# Mutating a minibinder against a Legionella israelensis metal-binding protein

The target is a metal-binding protein from Legionella israelensis, possibly a single domain of it: MMRLNLKELVDKPEKLTTTIEIKDRLPVHITQSCSVQVTYHVEMIDDIYLVHLNTEAGLNICCLRCMREVVIPYKNSTSIAVCQNDVKAEQMLMNYECIVSPSAIIDLTEIVTDELHLYSSQYHLNSGECNVDFG

The starting design is a 78-residue minibinder: QKIFSKNVKQKDKNTKVKIDVEYDKKGTLPVLVYVRDTKKQSLLPVLGPIEAKLENGILEFELPKDAKPFTVKAKILQ

Modelled complex:
């Protein structure tokens, strides 16, 4: 579990990198726990914390097209506005994806796990490598 | 695979979600839906996939009546 205190991070000018092991709540197509490298930094904009994440991993997946296991590269970039309350979040939703955290503490592991559900491929990235001769 | 998002005000009682999209197919499409409420930082899957209708650039689907989402994300499977 990796949690970020955004109040402490907003004063740092440099991007920080950490590695997170994710083994819980993985999407069904990811067949093994994964080690995910996350580079992050936090800025203050309009009284909210804007969190920028860059995520990289090698993922073991079961390709849903051919049902064979393959290791694929994964990369994702996202920005999330962390707001103190619902009212502020509703104002910022026109421009950002929002999370409400009155304490300005976020669970980086849970956020990256969510992104695996949304953005990780369920298939071979190169369809030519996909063995589908089970006609 | 395309993911479309919509932020929903907590005060709405309507379980029907409509999202403006740009997508090259239309008609009835299977979607996976994830929701976040203001009490949780994680996106939680709605039991899926569910049927969504895409017509005139609007993707439409129904959430369970007990869903009270703040953020809704729909992943079109085809």
């Amino acid at each position: 579990m990796m949690r970020l205190n955004l109040k402490e991070l907003v004063d740092k000018p440099e991007k920080l990198t950490t590695t997170i092991e994710i083994k819980d709540r993985l999407p069904v197509h990811i067949t093994q726990s994964c080690s995910v490298q996350v580079t992050y930094h936090v800025e203050m904009i309009d009284d909210i914390y804007l969190v920028h994440l860059n995520t990289e991993a090698g993922l073991n997946i079961c390709c849903l097209r051919c049902m064979r296991e393959v290791v694929i590269p994964y990369k994702n970039s996202t920005s999330i506005a962390v707001c103190q309350n619902d009212v502020k979040a509703e104002q910022m939703l026109m421009n950002y994806e929002c999370i409400v955290s009155p304490s300005a503490i976020i669970d980086l592991t849970e956020i990256v796990t969510d992104e695996l559900h949304l953005y990780s491929s369920q298939y071979h990235l190169n369809s030519g490598e996909c063995n589908v001769d089970f006609g | 695979q395309k993911i479309f998002s919509k932020n929903v005000k907590q005060k709405d009682k309507n379980t029907k979600v409509k999202i403006d999209v740009e997508y090259d197919k239309k008609g009835t499409l299977p979607v996976l839906v994830y929701v976040r409420d203001t009490k949780k930082q994680s996106l939680l899957p709605v039991l899926g996939p569910i049927e969504a209708k895409l017509e005139n650039g609007i993707l439409e689907f129904e959430l369970p009546k007990d869903a009270k989402p703040f953020t809704v994300k729909a992943k079109i499977l085809q």

The target site mixes acidic residues (Asp86, Glu90, Glu97, Glu110, Asp114) with hydrophobic ones, including Leu93 and Leu118 on helices and Ile99 and Val100 on a strand. All structures and binding effects here are computed, and none of these binders has been made or assayed.

Mutations are always in the binder. Each mutant is built on and compared with the baseline, the best design up to that point.

## 1. R36I and L43Y

On a binder strand, Arg36 forms a salt bridge with target Glu97 and rests against Ile99. Loop residue Leu43 touches target Asp114 and Leu118, with a backbone hydrogen bond to Asp114.

The pair is expected to hurt badly. No reliable pose emerges, so the new contacts are unknown. Losing the salt bridge is a plausible cause, though the mutations cannot be separated.

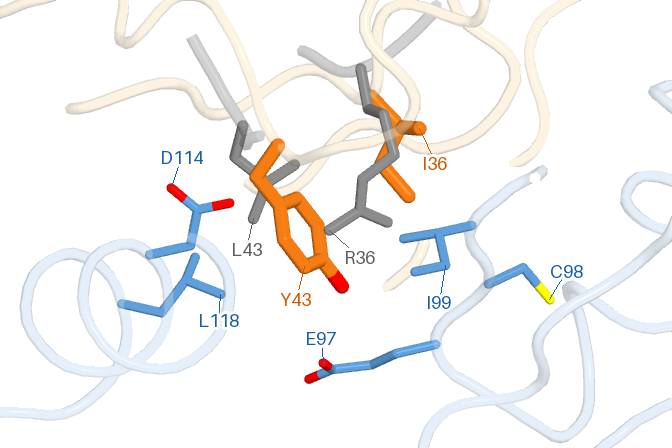
R36I and L43Y near target Glu97, Ile99, Asp114 and Leu118, with old side chains gray, new ones orange and target residues blue. Here and below, any dashes link polar atoms that lie close in one sampled model; a bond that most other predictions lack is treated as absent in the text.

## 2. Q1R and L43R

The binder's terminal Gln1 hydrogen-bonds to target Gln122, while Leu43 lies against target Asp114 and Leu118.

This mutant is expected to hurt severely, and the model cannot place it with confidence. A charged side chain may be a poor neighbor for target Leu118, but that is a guess.

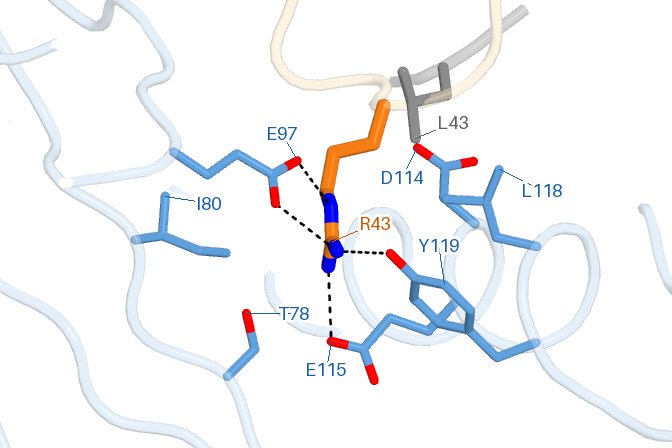
L43R near target Glu97, Asp114 and Leu118.

## 3. T38V and S42R

Both positions are in the same binder loop. Thr38 touches target Asp86 and Val100, and Ser42 hydrogen-bonds to target Glu110.

Together the mutations are expected to help, and they enter the baseline. Val38 nestles against target Cys98 and Val100, making a backbone-to-backbone hydrogen bond with the latter. Arg42 forms salt bridges with target Glu110 and Asp114, despite the like charge of target Arg25 nearby. Binder Lys39 also pairs with target Asp86. Either hydrophobic fit or charge pairing could account for the gain.

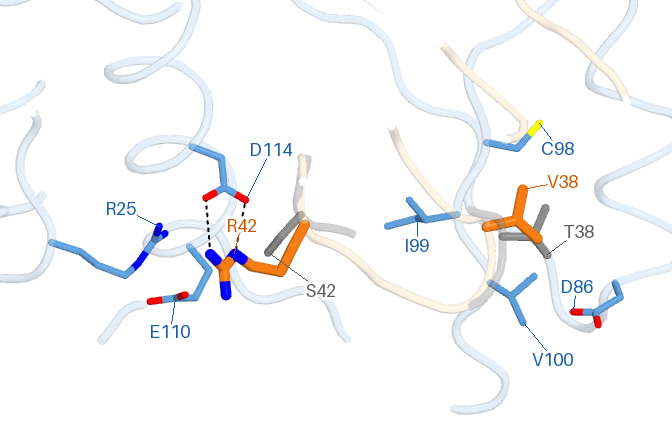
T38V and S42R near target Arg25, Cys98, Val100, Glu110 and Asp114, with the old binder overlaid on the new pose.

## 4. K9E and R42V

Binder Lys9, on the first strand, lies against target Glu90. Arg42 bridges to target Glu110 and Asp114.

These changes are expected to hurt and are dropped. Glu9 only grazes target Met94, and Val42 touches Glu110 without a salt bridge. The binder becomes more negative opposite an acidic surface, which may explain the loss.

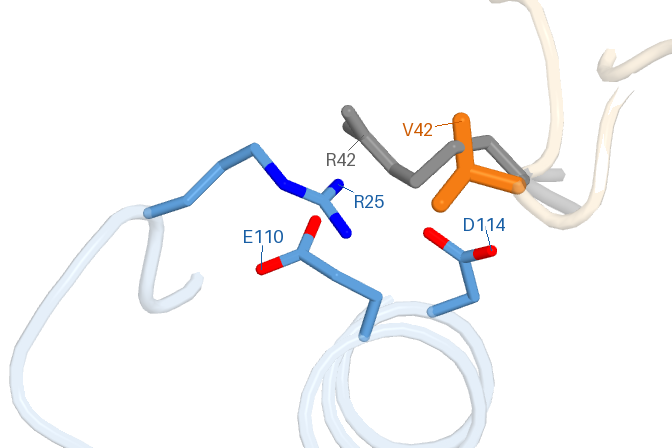
R42V near target Arg25, Glu110 and Asp114.

## 5. K11E and P69L

Neither the binder's loop residue Lys11 nor its strand residue Pro69 makes a lasting target contact.

The combination is expected to help and becomes the baseline. Leu69 reaches target Glu90 and Leu93, and binder Val38 now meets Leu93 too, while Glu11 stays off the interface. Burial of Leu93 is the likeliest reason, although neither mutation is tried alone.

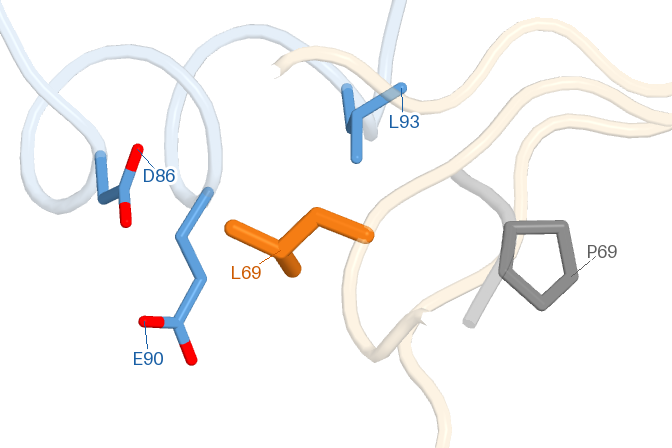
P69L near target Asp86, Glu90 and Leu93, with the old binder overlaid on the new pose.

## 6. Q1I and R36K

Binder Gln1 now just brushes target Gln122 and Tyr123. Arg36 sits against target Ile99 and pairs with Glu97.

The substitutions are expected to hurt a great deal. Yet Lys36 keeps both the salt bridge and the packing, Ile1 skims target Leu118 through Ser121, and binder Val38 merely loses touch with target Ala89. These contacts do not explain so large a drop.

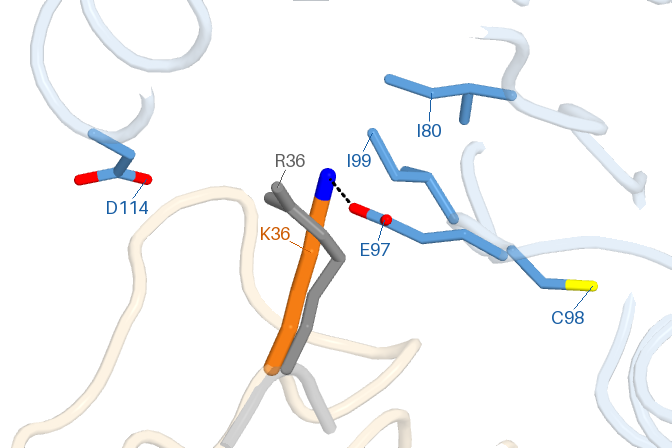
R36K near target Glu97, Ile99 and Asp114.

## 7. K73A and K75L

These lysines share a binder strand. Lys73 forms a salt bridge with target Glu97, hydrogen-bonds to Tyr119 and leans on Leu118. Lys75 touches target Leu118 and hydrogen-bonds to its backbone.

Replacing both is expected to hurt heavily. Ala73 hardly reaches Leu118, Leu75 only grazes target Gln122, and binder Arg36, Val38 and Gln41 each lose some packing. The lysines probably anchor this edge through polar bonds that alanine and leucine side chains cannot make.

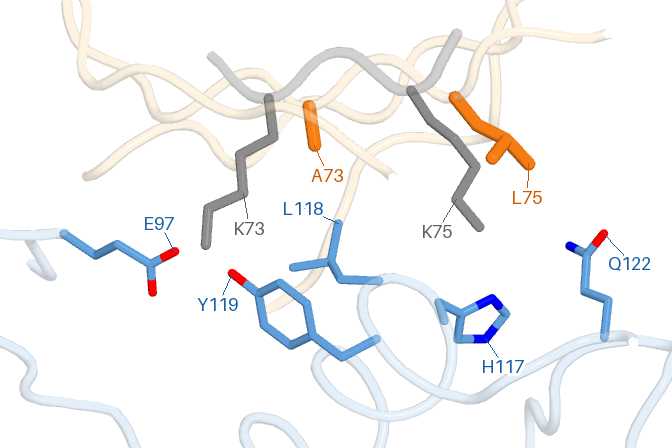
K73A and K75L near target Glu97, Leu118, Tyr119 and Gln122.

## 8. I3V and R42S

Near the binder's N-terminus, Ile3 rests on target Leu118 and Tyr119. Arg42 pairs with target Glu110 and Asp114 and presses against Arg25.

The mutant is expected to make little difference, so the baseline stands. Val3 keeps the same partners, while Ser42 scarcely touches either acid. The salt bridges of Arg42 thus look dispensable, perhaps because repulsion from Arg25 offsets them. This points toward Val38 as the source of the gain in mutant 3.

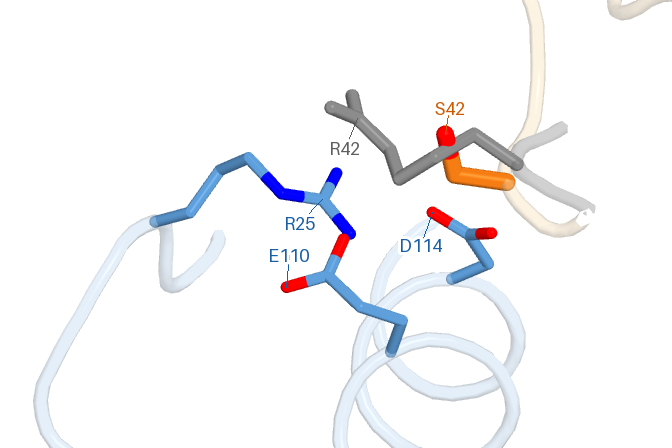
R42S near target Arg25, Glu110 and Asp114.

## 9. K39R and F70M

Binder loop residue Lys39 pairs with target Asp86, and strand residue Phe70 has only glancing contact with target Leu93.

No real change is expected, and neither mutation is kept. Arg39 preserves the salt bridge and Met70 is as peripheral as the phenylalanine, which probably explains the tie.

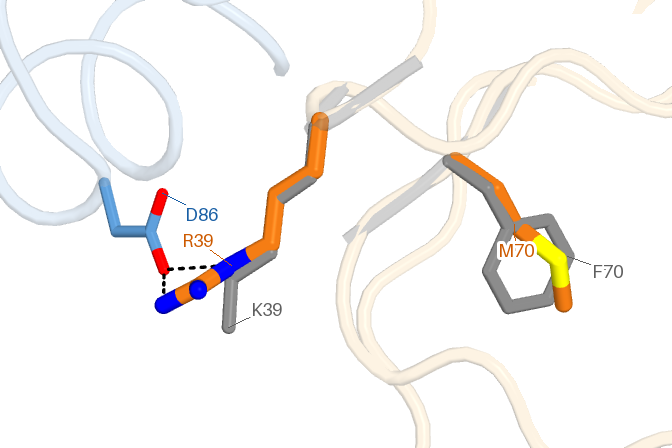
K39R and F70M, with target Asp86.

## 10. L43Y and Q78N

Binder Leu43 covers target Asp114 and Leu118 and hydrogen-bonds to Asp114 through its backbone. Gln78, at the C-terminus, has no lasting contact.

This pair is expected to help, and both mutations are carried forward. Tyr43 keeps the leucine's contacts and adds a hydrogen bond to target Glu97, while Asn78 stays clear of the target. Tyr43 is the likelier contributor, possibly by filling the space better. Its acceptance here also implicates R36I in mutant 1.

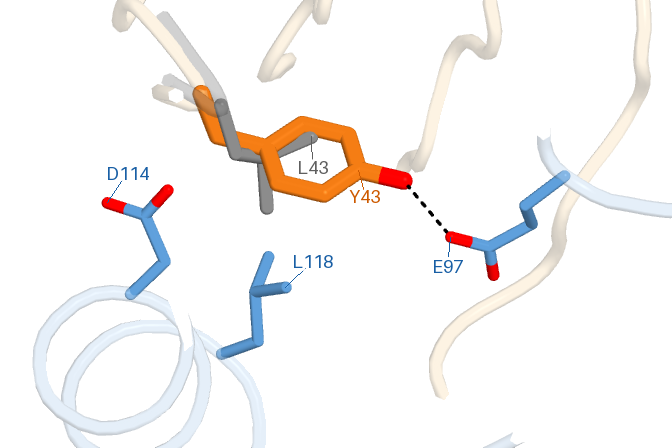
L43Y near target Glu97, Asp114 and Leu118.

## 11. K9V and Y34F

Binder Lys9 now forms a salt bridge with target Glu90, and strand residue Tyr34 lies on target Leu118.

The expected effect is neutral, leaving the baseline in place. Val9 touches target Glu90 and Leu93, and Phe34 still meets Leu118. The added packing may make up for the lost salt bridge, and the hydroxyl of Tyr34 seems unnecessary.

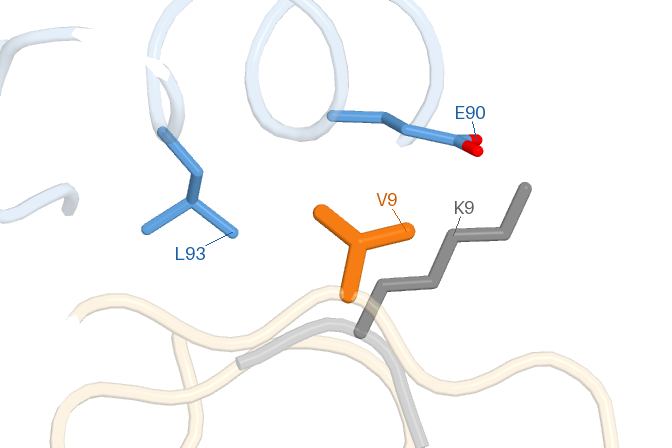
K9V near target Glu90 and Leu93.

## 12. R36I and V38W

Binder Arg36 engages target Glu97 and Ile99. Val38 fits among target Leu93, Cys98 and Val100.

The changes are expected to hurt substantially. Ile36 all but loses Glu97. Trp38 spreads over target Ala89, Leu93, Glu97 and Cys98 and keeps the backbone bond to Val100, but binder Gln41 parts from target Ile106 and binder Leu69 from Leu93. The missing salt bridge, crowding by the large ring, or both may be responsible.

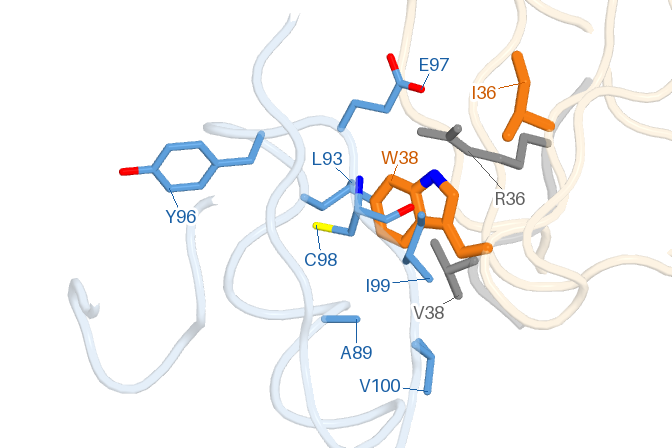
R36I and V38W near target Ala89, Leu93, Glu97, Cys98 and Val100.

## 13. I3V and Y43M

Binder Ile3 contacts target Leu118 and Tyr119. Tyr43 lies on target Asp114 and Leu118 and hydrogen-bonds to Glu97.

This mutant is expected neither to help nor to hurt, and is set aside. Val3 again matches the isoleucine. Met43 retains the packing and backbone bond but has no hydrogen bond to Glu97, suggesting that this bond matters little. A new salt bridge from binder Arg36 to target Asp114 could also compensate.

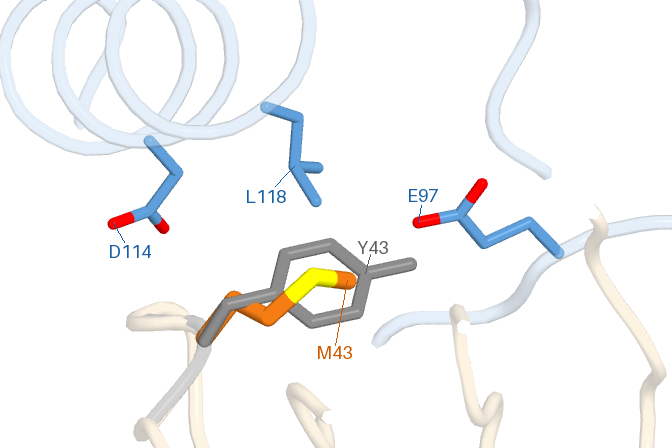
Y43M near target Glu97, Asp114 and Leu118.

## 14. I3R and Q41N

Binder Ile3 sits on target Leu118 and Tyr119. Loop residue Gln41 lies against target Ile99 and Ile106 and hydrogen-bonds to the backbone of Ile105 and Asp107.

The pair is expected to hurt. Arg3 still touches Tyr119 but trades packing on Leu118 for a hydrogen bond to its backbone. Asn41 loses the glutamine's contacts and just grazes target Glu110 and Asp114. Being one carbon shorter, it probably cannot reach the same backbone groups, though Arg3 may share the blame.

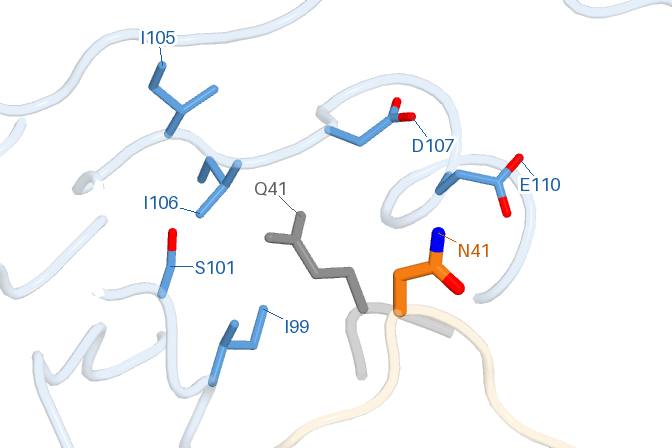
Q41N near target Ile99, Ile105, Ile106, Asp107 and Glu110.

## 15. Q1L and V38P

Binder Gln1 lightly touches target Gln122. Val38 contacts target Leu93, Cys98 and Val100.

These mutations are expected to hurt sharply. Leu1 makes no lasting contact. Pro38 keeps the backbone bond to Val100 but packs against target Cys98 and Ile99, leaving Leu93. Binder Gln41 loses its hold on target Ile105 through Asp107 and bonds to the Val100 backbone instead, so the rigid proline may be reshaping the loop.

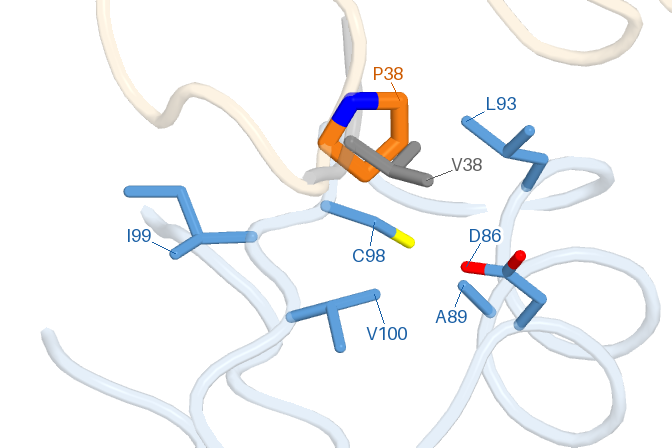
V38P near target Leu93, Cys98, Ile99 and Val100.

## 16. V38L and L69A

Binder Val38 and Leu69 both meet target Leu93. Val38 also touches target Cys98 and Val100, and Leu69 touches target Asp86 and Glu90.

The mutant is expected to hurt greatly. Ala69 loses contact with the target, while Leu38 shifts its packing from Val100 to target Ala89, keeping the backbone bond. Stripping the cover from Leu93 is a likely cause, and leucine may also fit position 38 less well than valine.

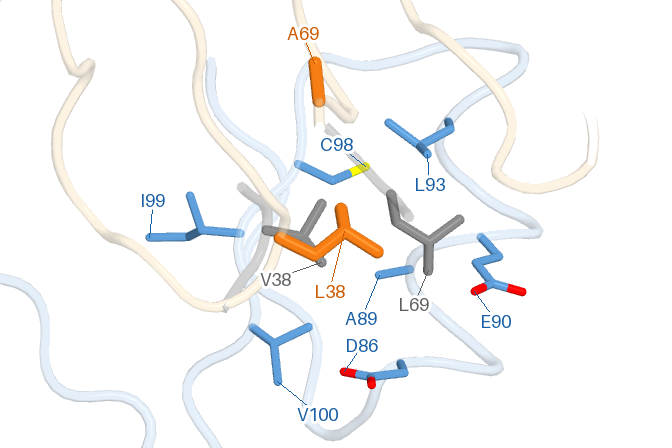
V38L and L69A near target Asp86, Ala89, Glu90, Leu93 and Val100.

## 17. K40R and Y43F

Binder loop residue Lys40 only brushes target Ile99. Tyr43 covers target Asp114 and Leu118, with its hydroxyl bonded to Glu97.

The expected result is essentially unchanged, and the baseline stays. Arg40 remains marginal, and Phe43 keeps the packing and backbone bond without the hydroxyl. As with methionine, hydrophobic bulk appears to be enough.

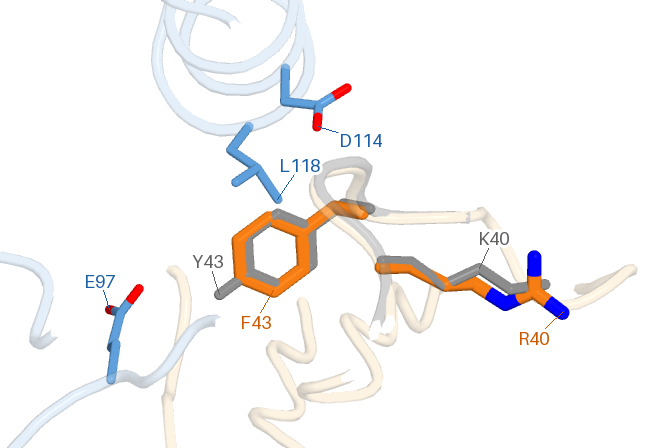
K40R and Y43F near target Glu97, Asp114 and Leu118.

## 18. K9E and R42E

Binder Lys9 and Arg42 form salt bridges with target Glu90 and Glu110, respectively.

Reversing both charges is expected to hurt badly. Each new glutamate sits close to the acid its predecessor paired with. Since uncharged residues are tolerated at these positions in mutants 8 and 11, repulsion probably matters more than the lost salt bridges.

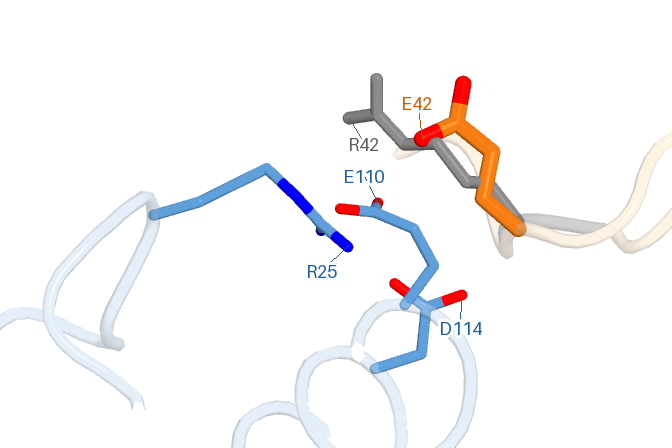
R42E near target Arg25, Glu110 and Asp114.

## The final design

The best design is mutant 10, carrying K11E, T38V, S42R, L43Y, P69L and Q78N. It has a confidently modelled interface and is predicted to bind far better than the start.

Its sequence is: QKIFSKNVKQEDKNTKVKIDVEYDKKGTLPVLVYVRDVKKQRYLPVLGPIEAKLENGILEFELPKDAKLFTVKAKILN

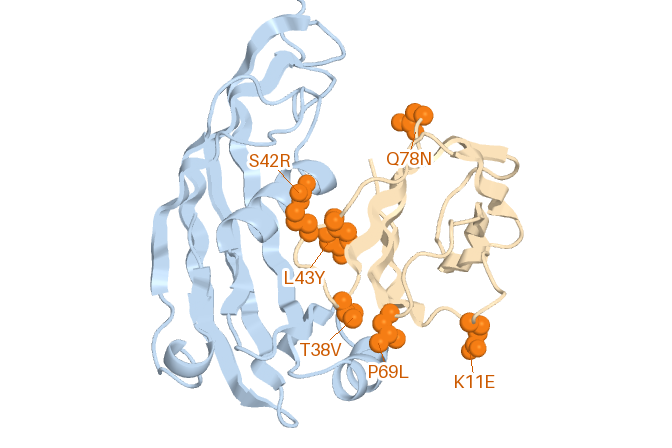
The final complex, with the target pale blue, the binder pale orange and side chains that differ from the start as orange spheres.

## What this target wants

The predictions favor hydrophobic side chains of the right size, though every inference rests on paired mutations. Around target Leu93 and Val100, they favor a compact valine at binder position 38 and leucine at 69. Against target Leu118, they favor tyrosine, phenylalanine or methionine at 43, an aromatic ring at 34, and isoleucine or valine at 3.

The favored polar anchors are binder Arg36 and Lys73 on target Glu97, Lys75 on the backbone of target Leu118, and Gln41 on the backbone of target Ile105 and Asp107. Binder position 39 takes either lysine or arginine opposite target Asp86, while 9 and 42 can be positive or uncharged.

The predictions disfavor mutants with glutamate at binder positions 9 and 42, tryptophan, proline or leucine at 38, arginine at 3 or 43, or shorter side chains at 41, 69 and 73. Every mutant replacing Arg36 fares much worse, even with lysine. So does every mutant replacing Gln1, but that residue hardly touches the target and its role remains unresolved.